User: My target is a DUF2442 domain-containing protein from unclassified Bacteroidota, possibly just one domain of it.

Target sequence: MNENDYKPVAVTSVKTLDDYKIELTFDDGCTKIVDLKPLLNKSITEPLKKPDYFSQVKIDNFGGIYWPNTYDICPDFLRYYI

Starting antibody Fv: VH: QVQLQESGPGLVKPSETLSLTCTVSGGSISSFNYLWGWIRQPPGKGLEWIGSIRYNGRANYNPSLKSRVTISVDTSKNQFSLKMNSMTAADTAVYYCARIDSHDPLGGGLSIRGAFAYWGQGTLVTVSS VL: QSALTQPPSVSGAPGQRVAISCTGSSANLNDDNLVHWYQQLPRTAPKLLIYGNNERPSGVPDRFSGSQSGTSASLVITGLQPEDEADYFCQSLVFEEEAEVFGTGTKVTVL

Co-folded model of the target and the binder:
Amino acid sequence: MNENDYKPVAVTSVKTLDDYKIELTFDDGCTKIVDLKPLLNKSITEPLKKPDYFSQVKIDNFGGIYWPNTYDICPDFLRYYI
Amino acid sequence: QVQLQESGPGLVKPSETLSLTCTVSGGSISSFNYLWGWIRQPPGKGLEWIGSIRYNGRANYNPSLKSRVTISVDTSKNQFSLKMNSMTAADTAVYYCARIDSHDPLGGGLSIRGAFAYWGQGTLVTVSS
Amino acid sequence: QSALTQPPSVSGAPGQRVAISCTGSSANLNDDNLVHWYQQLPRTAPKLLIYGNNERPSGVPDRFSGSQSGTSASLVITGLQPEDEADYFCQSLVFEEEAEVFGTGTKVTVL
Repeated sequence: MNENDYKPVAVTSVKTLDDYKIELTFDDGCTKIVDLKPLLNKSITEPLKKPDYFSQVKIDNFGGIYWPNTYDICPDFLRYYI
Repeated sequence: QVQLQESGPGLVKPSETLSLTCTVSGGSISSFNYLWGWIRQPPGKGLEWIGSIRYNGRANYNPSLKSRVTISVDTSKNQFSLKMNSMTAADTAVYYCARIDSHDPLGGGLSIRGAFAYWGQGTLVTVSS
Repeated sequence: QSALTQPPSVSGAPGQRVAISCTGSSANLNDDNLVHWYQQLPRTAPKLLIYGNNERPSGVPDRFSGSQSGTSASLVITGLQPEDEADYFCQSLVFEEEAEVFGTGTKVTVL
């Protein structure tokens, strides 16, 4: 992963959709739908498979997203690598 | 191997502003896998997190200090900085900078949170007239 | 501001086992948190000792171990050595405030 090729970003809004998708807006103005289903394959991501838990996603002060069990996803990954 | 070095004045007058800089060498501050933090320790006492910053310029602060603290990053100099206003004798402490390493057993998602894995040597700041 | 409580001191003879507790409210320490531990030798910067409740960084001997359950975490040192005489701090994240919180610290004395 070449971190120097891309401008750093932050998530500014997140909305959960059906089927483990999320709609994101970034501080560079991009709006994007991301499918998180391929990431839900570890013990820490098992709670995310439940819709009520999945919808508890929040934006942290650094511009990433996270869930109550401390699972988090970096904003640059969401913007450029998924 | 990454190294962190604090620099700044060792003496600050009451009510004035502390300014410290952490210079990062042996690695890049512009990595999305890390956060960069400031921690302080009054002599003979415990550790207190001041705040952390991501290289995108977004910072998070200890709620008890937030009103008088600003952390910033200068990616062109491979540095991050701390400003703390309205210093008092209670702010006398050793100030450390540190890199927060991601704890991401999941792959692909790349957590930006983790433990303070690398620390600077620390710099004593005394607040005295 | 410390929300995690540790005993001020523990002691043991060389070869013995000591345990350091780290306790907090459910907001500060729970089954969803990760707890990290730091060793601070006299007049030095802290050093990461245990991360993610129970993981050892490269170079940390296996006589150091960590665990977490409920509102409590523990650092155990087996086979206590003279060089283990240091201050030890736990640390967690309070997610509601996104605040990093250190424990009050424990001085380990080797008799």

What site does the antibody face?

Model: It covers a mixed surface, with the target's aromatic Phe62 and Tyr66 alongside acidic Asp60, Asp72 and Asp76. All structures and binding effects here come from computational prediction, not laboratory measurement. Numbering is sequential along each chain.

User: What does heavy-chain arginine 54 to isoleucine do?

Model: It is predicted to diminish binding, so the starting design stays. In CDR-H2, Arg54 forms a salt bridge with target Asp76 and rests against Phe62 and Pro75. Isoleucine, short and uncharged, keeps only the Phe62 contact, and hydrogen bonds elsewhere disappear.

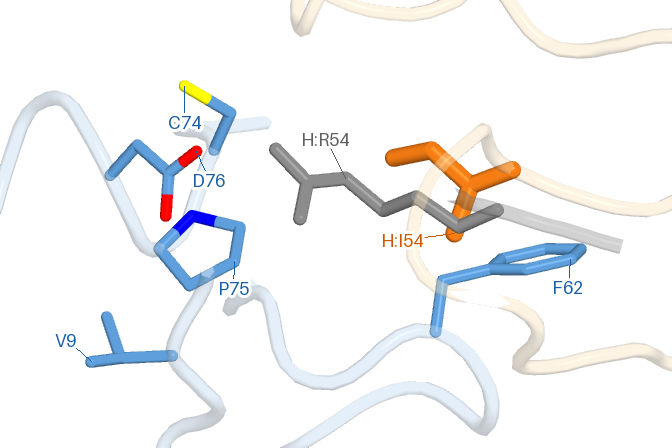
Heavy-chain arginine 54 (gray) to isoleucine (orange), with target residues including Phe62, Pro75 and Asp76 in blue. Only one of the repeated predictions is pictured each time, with dashes for its possible hydrogen bonds; only those that persist from model to model count as bonds in the text.

User: And heavy-chain arginine 58 to tyrosine?

Model: This is predicted to be beneficial and becomes the best design so far. The CDR-H2 tyrosine preserves packing against target Ala10 and Phe62 and adds a hydrogen bond to Asp27, so a ring with a polar tip seems to suit this spot. Heavy-chain Leu110 also gains a backbone hydrogen bond with target Cys74.

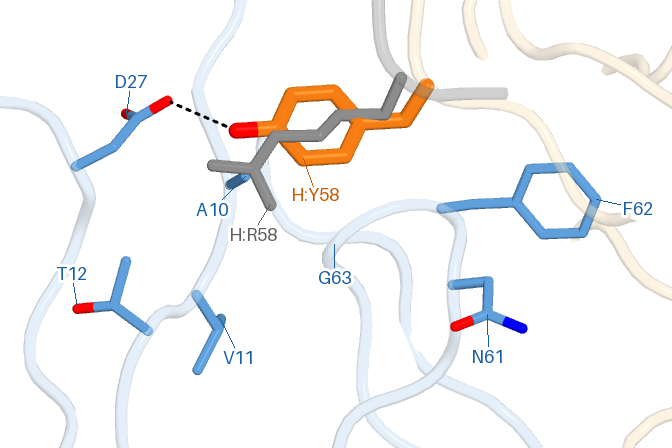
Heavy-chain arginine 58 to tyrosine, near target Ala10, Asp27 and Phe62.

User: What about heavy-chain leucine 106 to phenylalanine?

Model: It is predicted to be neutral and is not kept. This CDR-H3 leucine only grazes target Lys42, whereas the ring lies against it. Meanwhile, light-chain Glu98 loses a hydrogen bond to target Asn61, perhaps offsetting the gain.

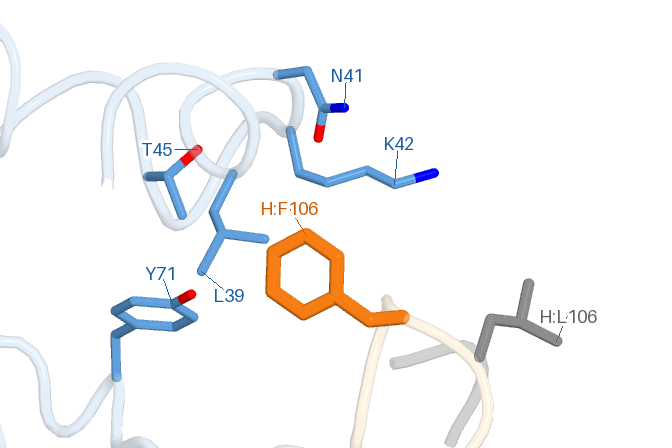
Heavy-chain leucine 106 to phenylalanine, with target Lys42 and Tyr71.

User: Heavy-chain serine 52 to aspartate?

Model: That is predicted to be severely damaging. Ser52 in CDR-H2 sits against target Phe62. The mutant cannot be placed reliably, but burying a negative charge beside an aromatic ring is plausibly costly.

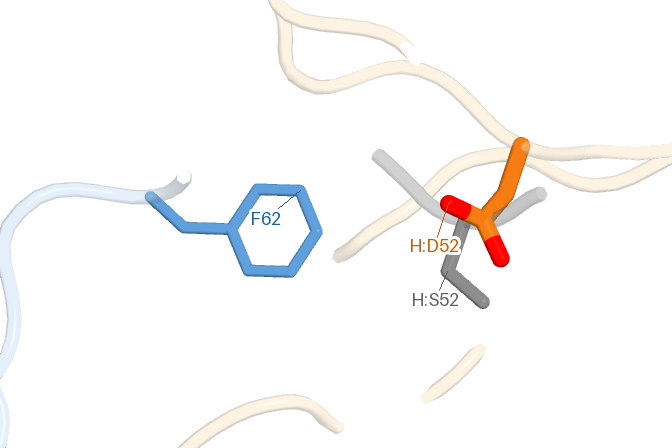
Heavy-chain serine 52 to aspartate, beside target Phe62.

User: How does heavy-chain arginine 54 to asparagine fare?

Model: It greatly underperforms in silico. Asparagine still touches target Phe62 but gives up Pro75 and the Asp76 salt bridge. Other binder residues lose hydrogen bonds to target Phe62, Asp72 and Cys74, suggesting that arginine steadies the wider interface.

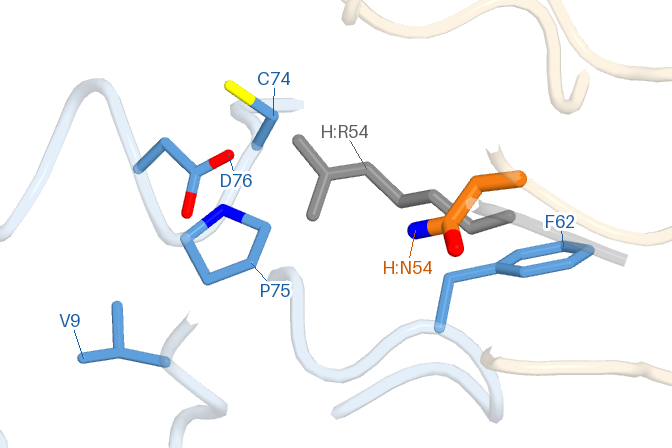
Heavy-chain arginine 54 to asparagine, with target Phe62, Pro75 and Asp76.

User: Suppose heavy-chain asparagine 60 to valine comes with light-chain aspartate 32 to histidine?

Model: The pair is predicted to be deleterious. In CDR-H2, valine retains packing on target Asn61 and Phe62 but cannot replace the hydrogen bond to Asn61. In CDR-L1, histidine keeps target Asn69 while losing Pro68 and a hydrogen bond to Tyr53. Heavy-chain Tyr58 also trades its bond to target Asp27 for contact with Asn61. Neither mutation can be blamed alone.

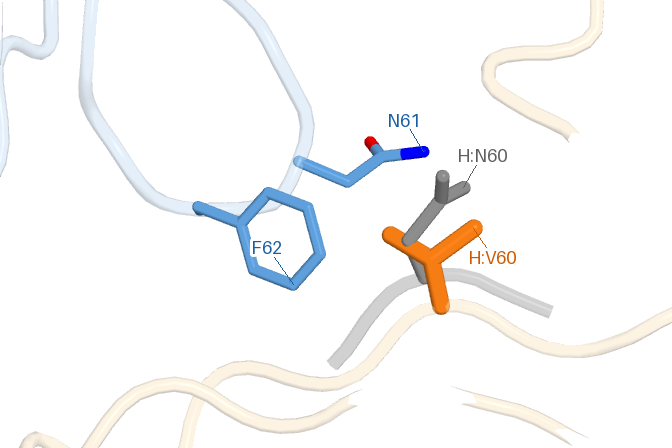
Heavy-chain asparagine 60 to valine, beside target Asn61 and Phe62.

User: What does heavy-chain arginine 54 to isoleucine do now that heavy-chain Tyr58 is present?

Model: It is predicted to diminish binding sharply. No dependable bound structure emerges, though isoleucine's inability to pair with target Asp76 is again a likely cause.

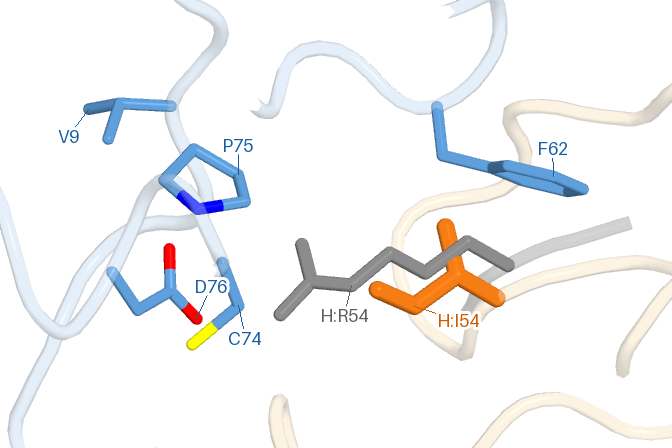
Heavy-chain arginine 54 to isoleucine, near target Phe62, Pro75 and Asp76.

User: How about combining heavy-chain arginine 54 to asparagine, heavy-chain leucine 106 to valine and light-chain glutamate 98 to lysine?

Model: This mutant is predicted to be highly deleterious, and its placement is uncertain. Glu98 in CDR-L3 lies near the like-charged target Asp60, so lysine might look attractive, but glutamate also hydrogen-bonds to target Asn61. Since the position 54 mutation is very costly by itself, little can be concluded about the others.

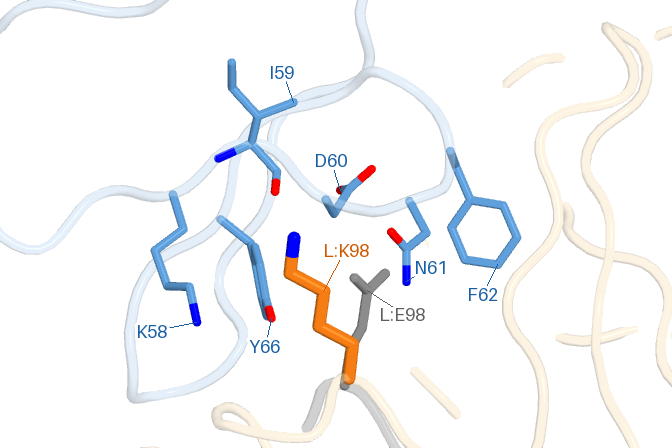
Light-chain glutamate 98 to lysine, overlaid on the earlier design's pose, with target Asp60, Asn61 and Tyr66.

User: And heavy-chain aspartate 104 to proline?

Model: It is predicted to be very damaging. This CDR-H3 aspartate makes a salt bridge with target Lys42, while proline finds no lasting contact and may distort the loop. Light-chain Glu98 also loses a hydrogen bond to target Asn61.

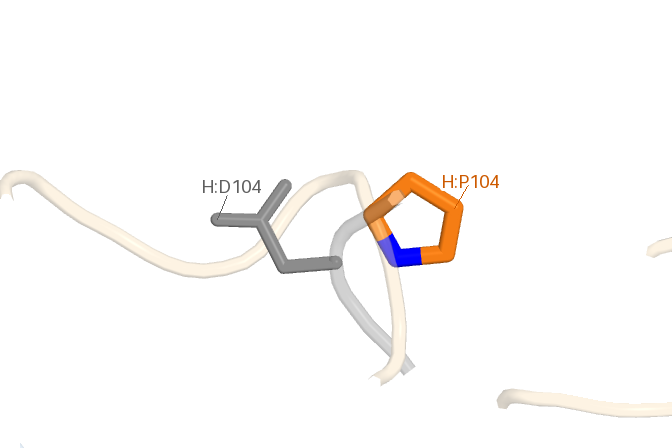
Heavy-chain aspartate 104 to proline, with the old binder overlaid on the new pose and no target residue near enough to draw.

User: What happens with heavy-chain leucine 106 to glutamate?

Model: It outperforms the best design so far in silico and is carried forward. Leucine merely brushes target Lys42, and glutamate has no consistent partner in this mutant, so the contacts do not explain the gain.

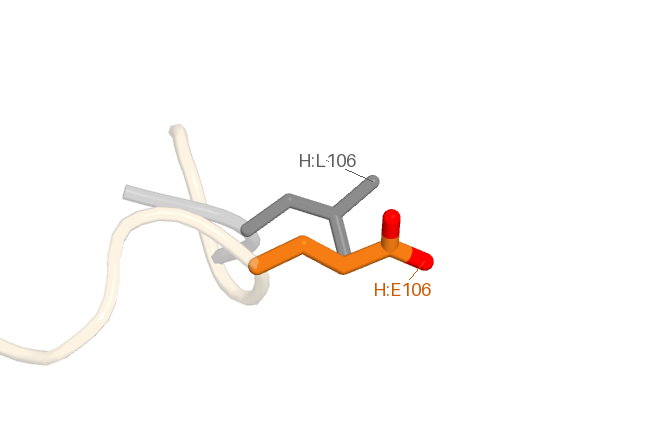
Heavy-chain leucine 106 to glutamate, with no target residue within drawing range.

User: What about heavy-chain asparagine 60 to serine, glycine 107 to asparagine and isoleucine 112 to alanine together?

Model: They are predicted to boost binding, and all are kept. Ser60 preserves the hydrogen bond to target Asn61 and the packing there. In CDR-H3, Gly107 hardly reaches target Lys42, whereas Asn107 hydrogen-bonds to target Tyr71, pairs backbones with Cys74 and leans on Phe77. Ala112 touches target Thr70, replacing isoleucine's contacts with Asp72 and Cys74.

Nearby, heavy-chain Leu110 gains a backbone hydrogen bond to target Asp72, and heavy-chain Arg113 leaves its salt bridge with target Asp60 for Thr70. The loop seems to settle into a better fit, though no single mutation can take the credit.

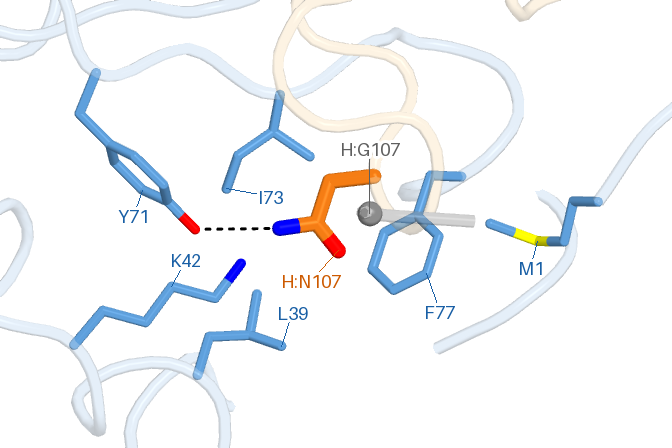
Heavy-chain glycine 107 to asparagine, with the old binder overlaid on the new pose, near target Tyr71, Ile73 and Phe77.

User: Heavy-chain serine 28 to tyrosine with asparagine 56 to tyrosine?

Model: In silico, this pair underperforms badly and yields no trustworthy pose. Ser28 in CDR-H1 has no stable target contact, but Asn56 in CDR-H2 touches target Pro8 and hydrogen-bonds to the backbone of Val9 and Phe62. A bulky ring may not fit there, although the mutations' effects are not separated.

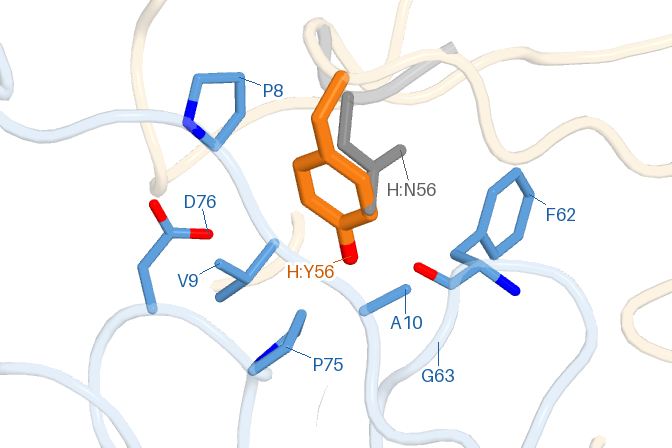
Heavy-chain asparagine 56 to tyrosine, overlaid on the earlier design's pose, with target Pro8, Val9 and Phe62.

User: What does heavy-chain phenylalanine 32 to leucine do?

Model: It is predicted to be tolerated with no clear gain, so phenylalanine stays. This CDR-H1 ring meets target Cys74, Asp76 and Tyr81. Leucine keeps Asp76 and exchanges the others for Met1, suggesting that a ring is not essential.

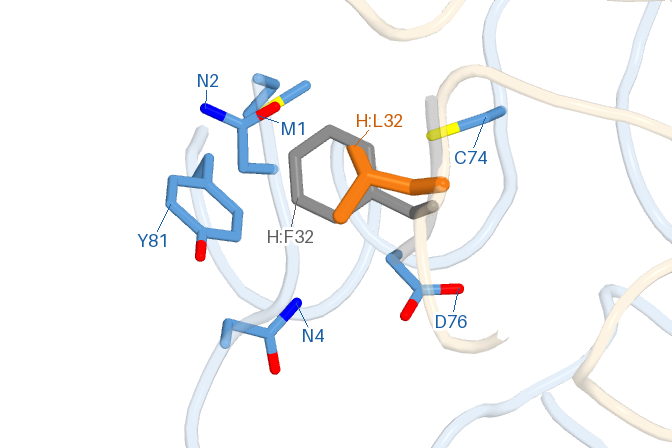
Heavy-chain phenylalanine 32 to leucine, with target Met1, Cys74, Asp76 and Tyr81.

User: And heavy-chain leucine 35 to isoleucine, tyrosine 58 to arginine and asparagine 107 to tyrosine?

Model: Together they are predicted to diminish binding greatly. Ile35 in CDR-H1 still meets target Phe62, and Arg58 keeps its packing while forming a salt bridge with target Asp27. Tyr107 retains target Phe77 but loses the hydrogen bonds with Tyr71 and Cys74, and some contacts with Thr70 and Phe62 vanish elsewhere. Disturbance of CDR-H3 is a plausible but unisolated cause.

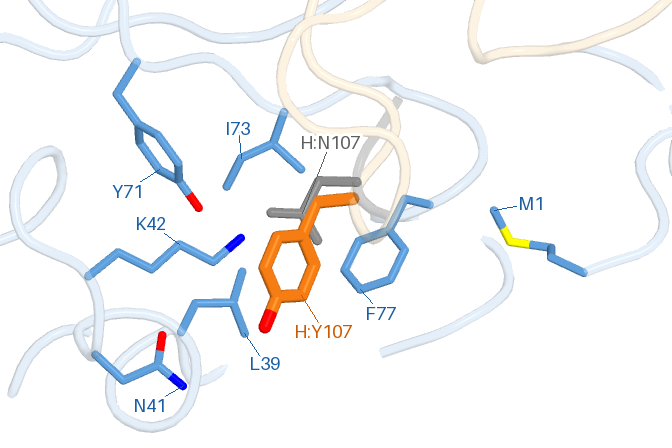
Heavy-chain asparagine 107 to tyrosine, near target Tyr71, Ile73 and Phe77.

User: How about heavy-chain tyrosine 55 to serine plus arginine 113 to leucine?

Model: That is predicted to be strongly deleterious. Tyr55 in CDR-H2 lies against target Pro8 and hydrogen-bonds to Asp76, while Arg113 in CDR-H3 rests on target Ile44 and Thr70. Shorter side chains may fail to reach these partners, but the mutant's structure is too uncertain to tell.

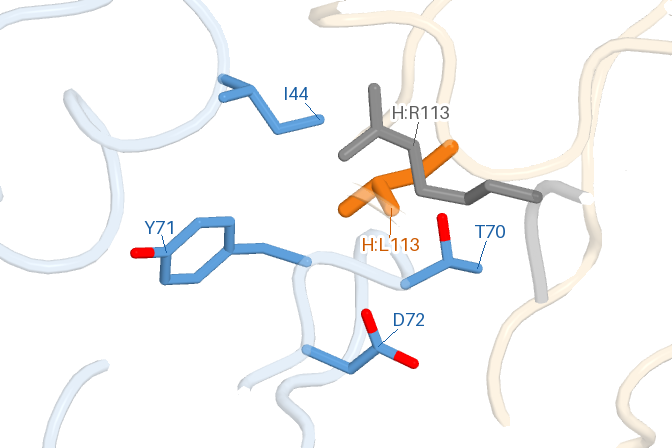
Heavy-chain arginine 113 to leucine, with target Ile44, Thr70 and Asp72.

User: What about heavy-chain phenylalanine 32 to methionine with light-chain phenylalanine 95 to leucine?

Model: The combination is predicted to be advantageous and is kept. Methionine holds target Cys74, Asp76 and Tyr81 and adds Met1, perhaps through its flexibility. In CDR-L3, leucine keeps target Tyr66 and Pro68 but releases Thr70. Either mutation, or both, could supply the gain.

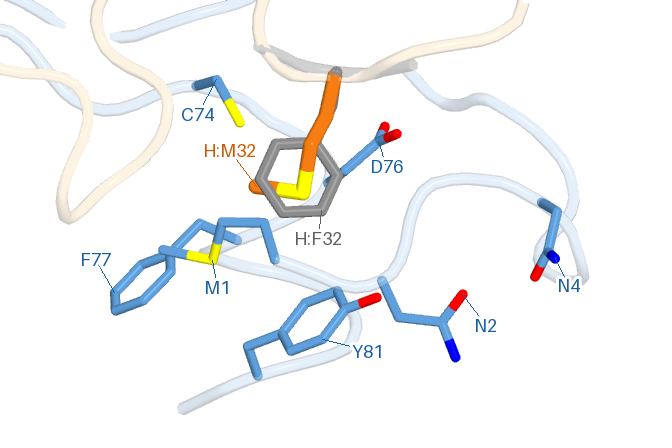
Heavy-chain phenylalanine 32 to methionine, with target Met1, Cys74, Asp76 and Tyr81.

User: Which design is best overall?

Model: That mutant, which far outperforms the start in silico and has a confidently modelled interface. It carries heavy-chain Met32, Tyr58, Ser60, Glu106, Asn107 and Ala112, plus light-chain Leu95.

Final sequence: VH: QVQLQESGPGLVKPSETLSLTCTVSGGSISSMNYLWGWIRQPPGKGLEWIGSIRYNGYASYNPSLKSRVTISVDTSKNQFSLKMNSMTAADTAVYYCARIDSHDPENGGLSARGAFAYWGQGTLVTVSS VL: QSALTQPPSVSGAPGQRVAISCTGSSANLNDDNLVHWYQQLPRTAPKLLIYGNNERPSGVPDRFSGSQSGTSASLVITGLQPEDEADYFCQSLVLEEEAEVFGTGTKVTVL

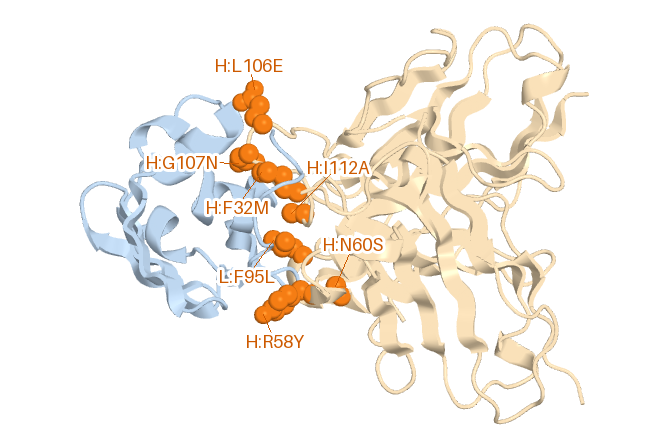
The final complex, with the target pale blue, the binder pale orange and side chains that differ from the start as orange spheres.

User: So what does this target want from a binder?

Model: The predictions favor surrounding target Phe62 with heavy-chain Leu35, a small uncharged Ser52, and Tyr58, which also bonds to target Asp27. Heavy-chain Arg54 has the clearest support, supplying a long, positive partner for target Asp76. Heavy-chain Tyr55, Asn56 and a small polar residue at 60 add hydrogen bonds around it.

In CDR-H3, they favor Asn107 and the backbone around Leu110 and Ser111 bonding along target Tyr71 to Cys74. Acidic residues suit heavy-chain 104 and 106, with Glu106 pairing with target Lys42 in the final model. Hydrophobic side chains fit heavy-chain 32 and light-chain 95, and neither needs a ring.

The predictions argue against shortening and neutralizing heavy-chain Arg54, or placing aspartate at 52 or proline at 104. Less certainly, because the evidence comes from combined mutations, they discourage bulky rings at heavy-chain 56 and 107 and losing the hydrogen bonds from 55 and 60.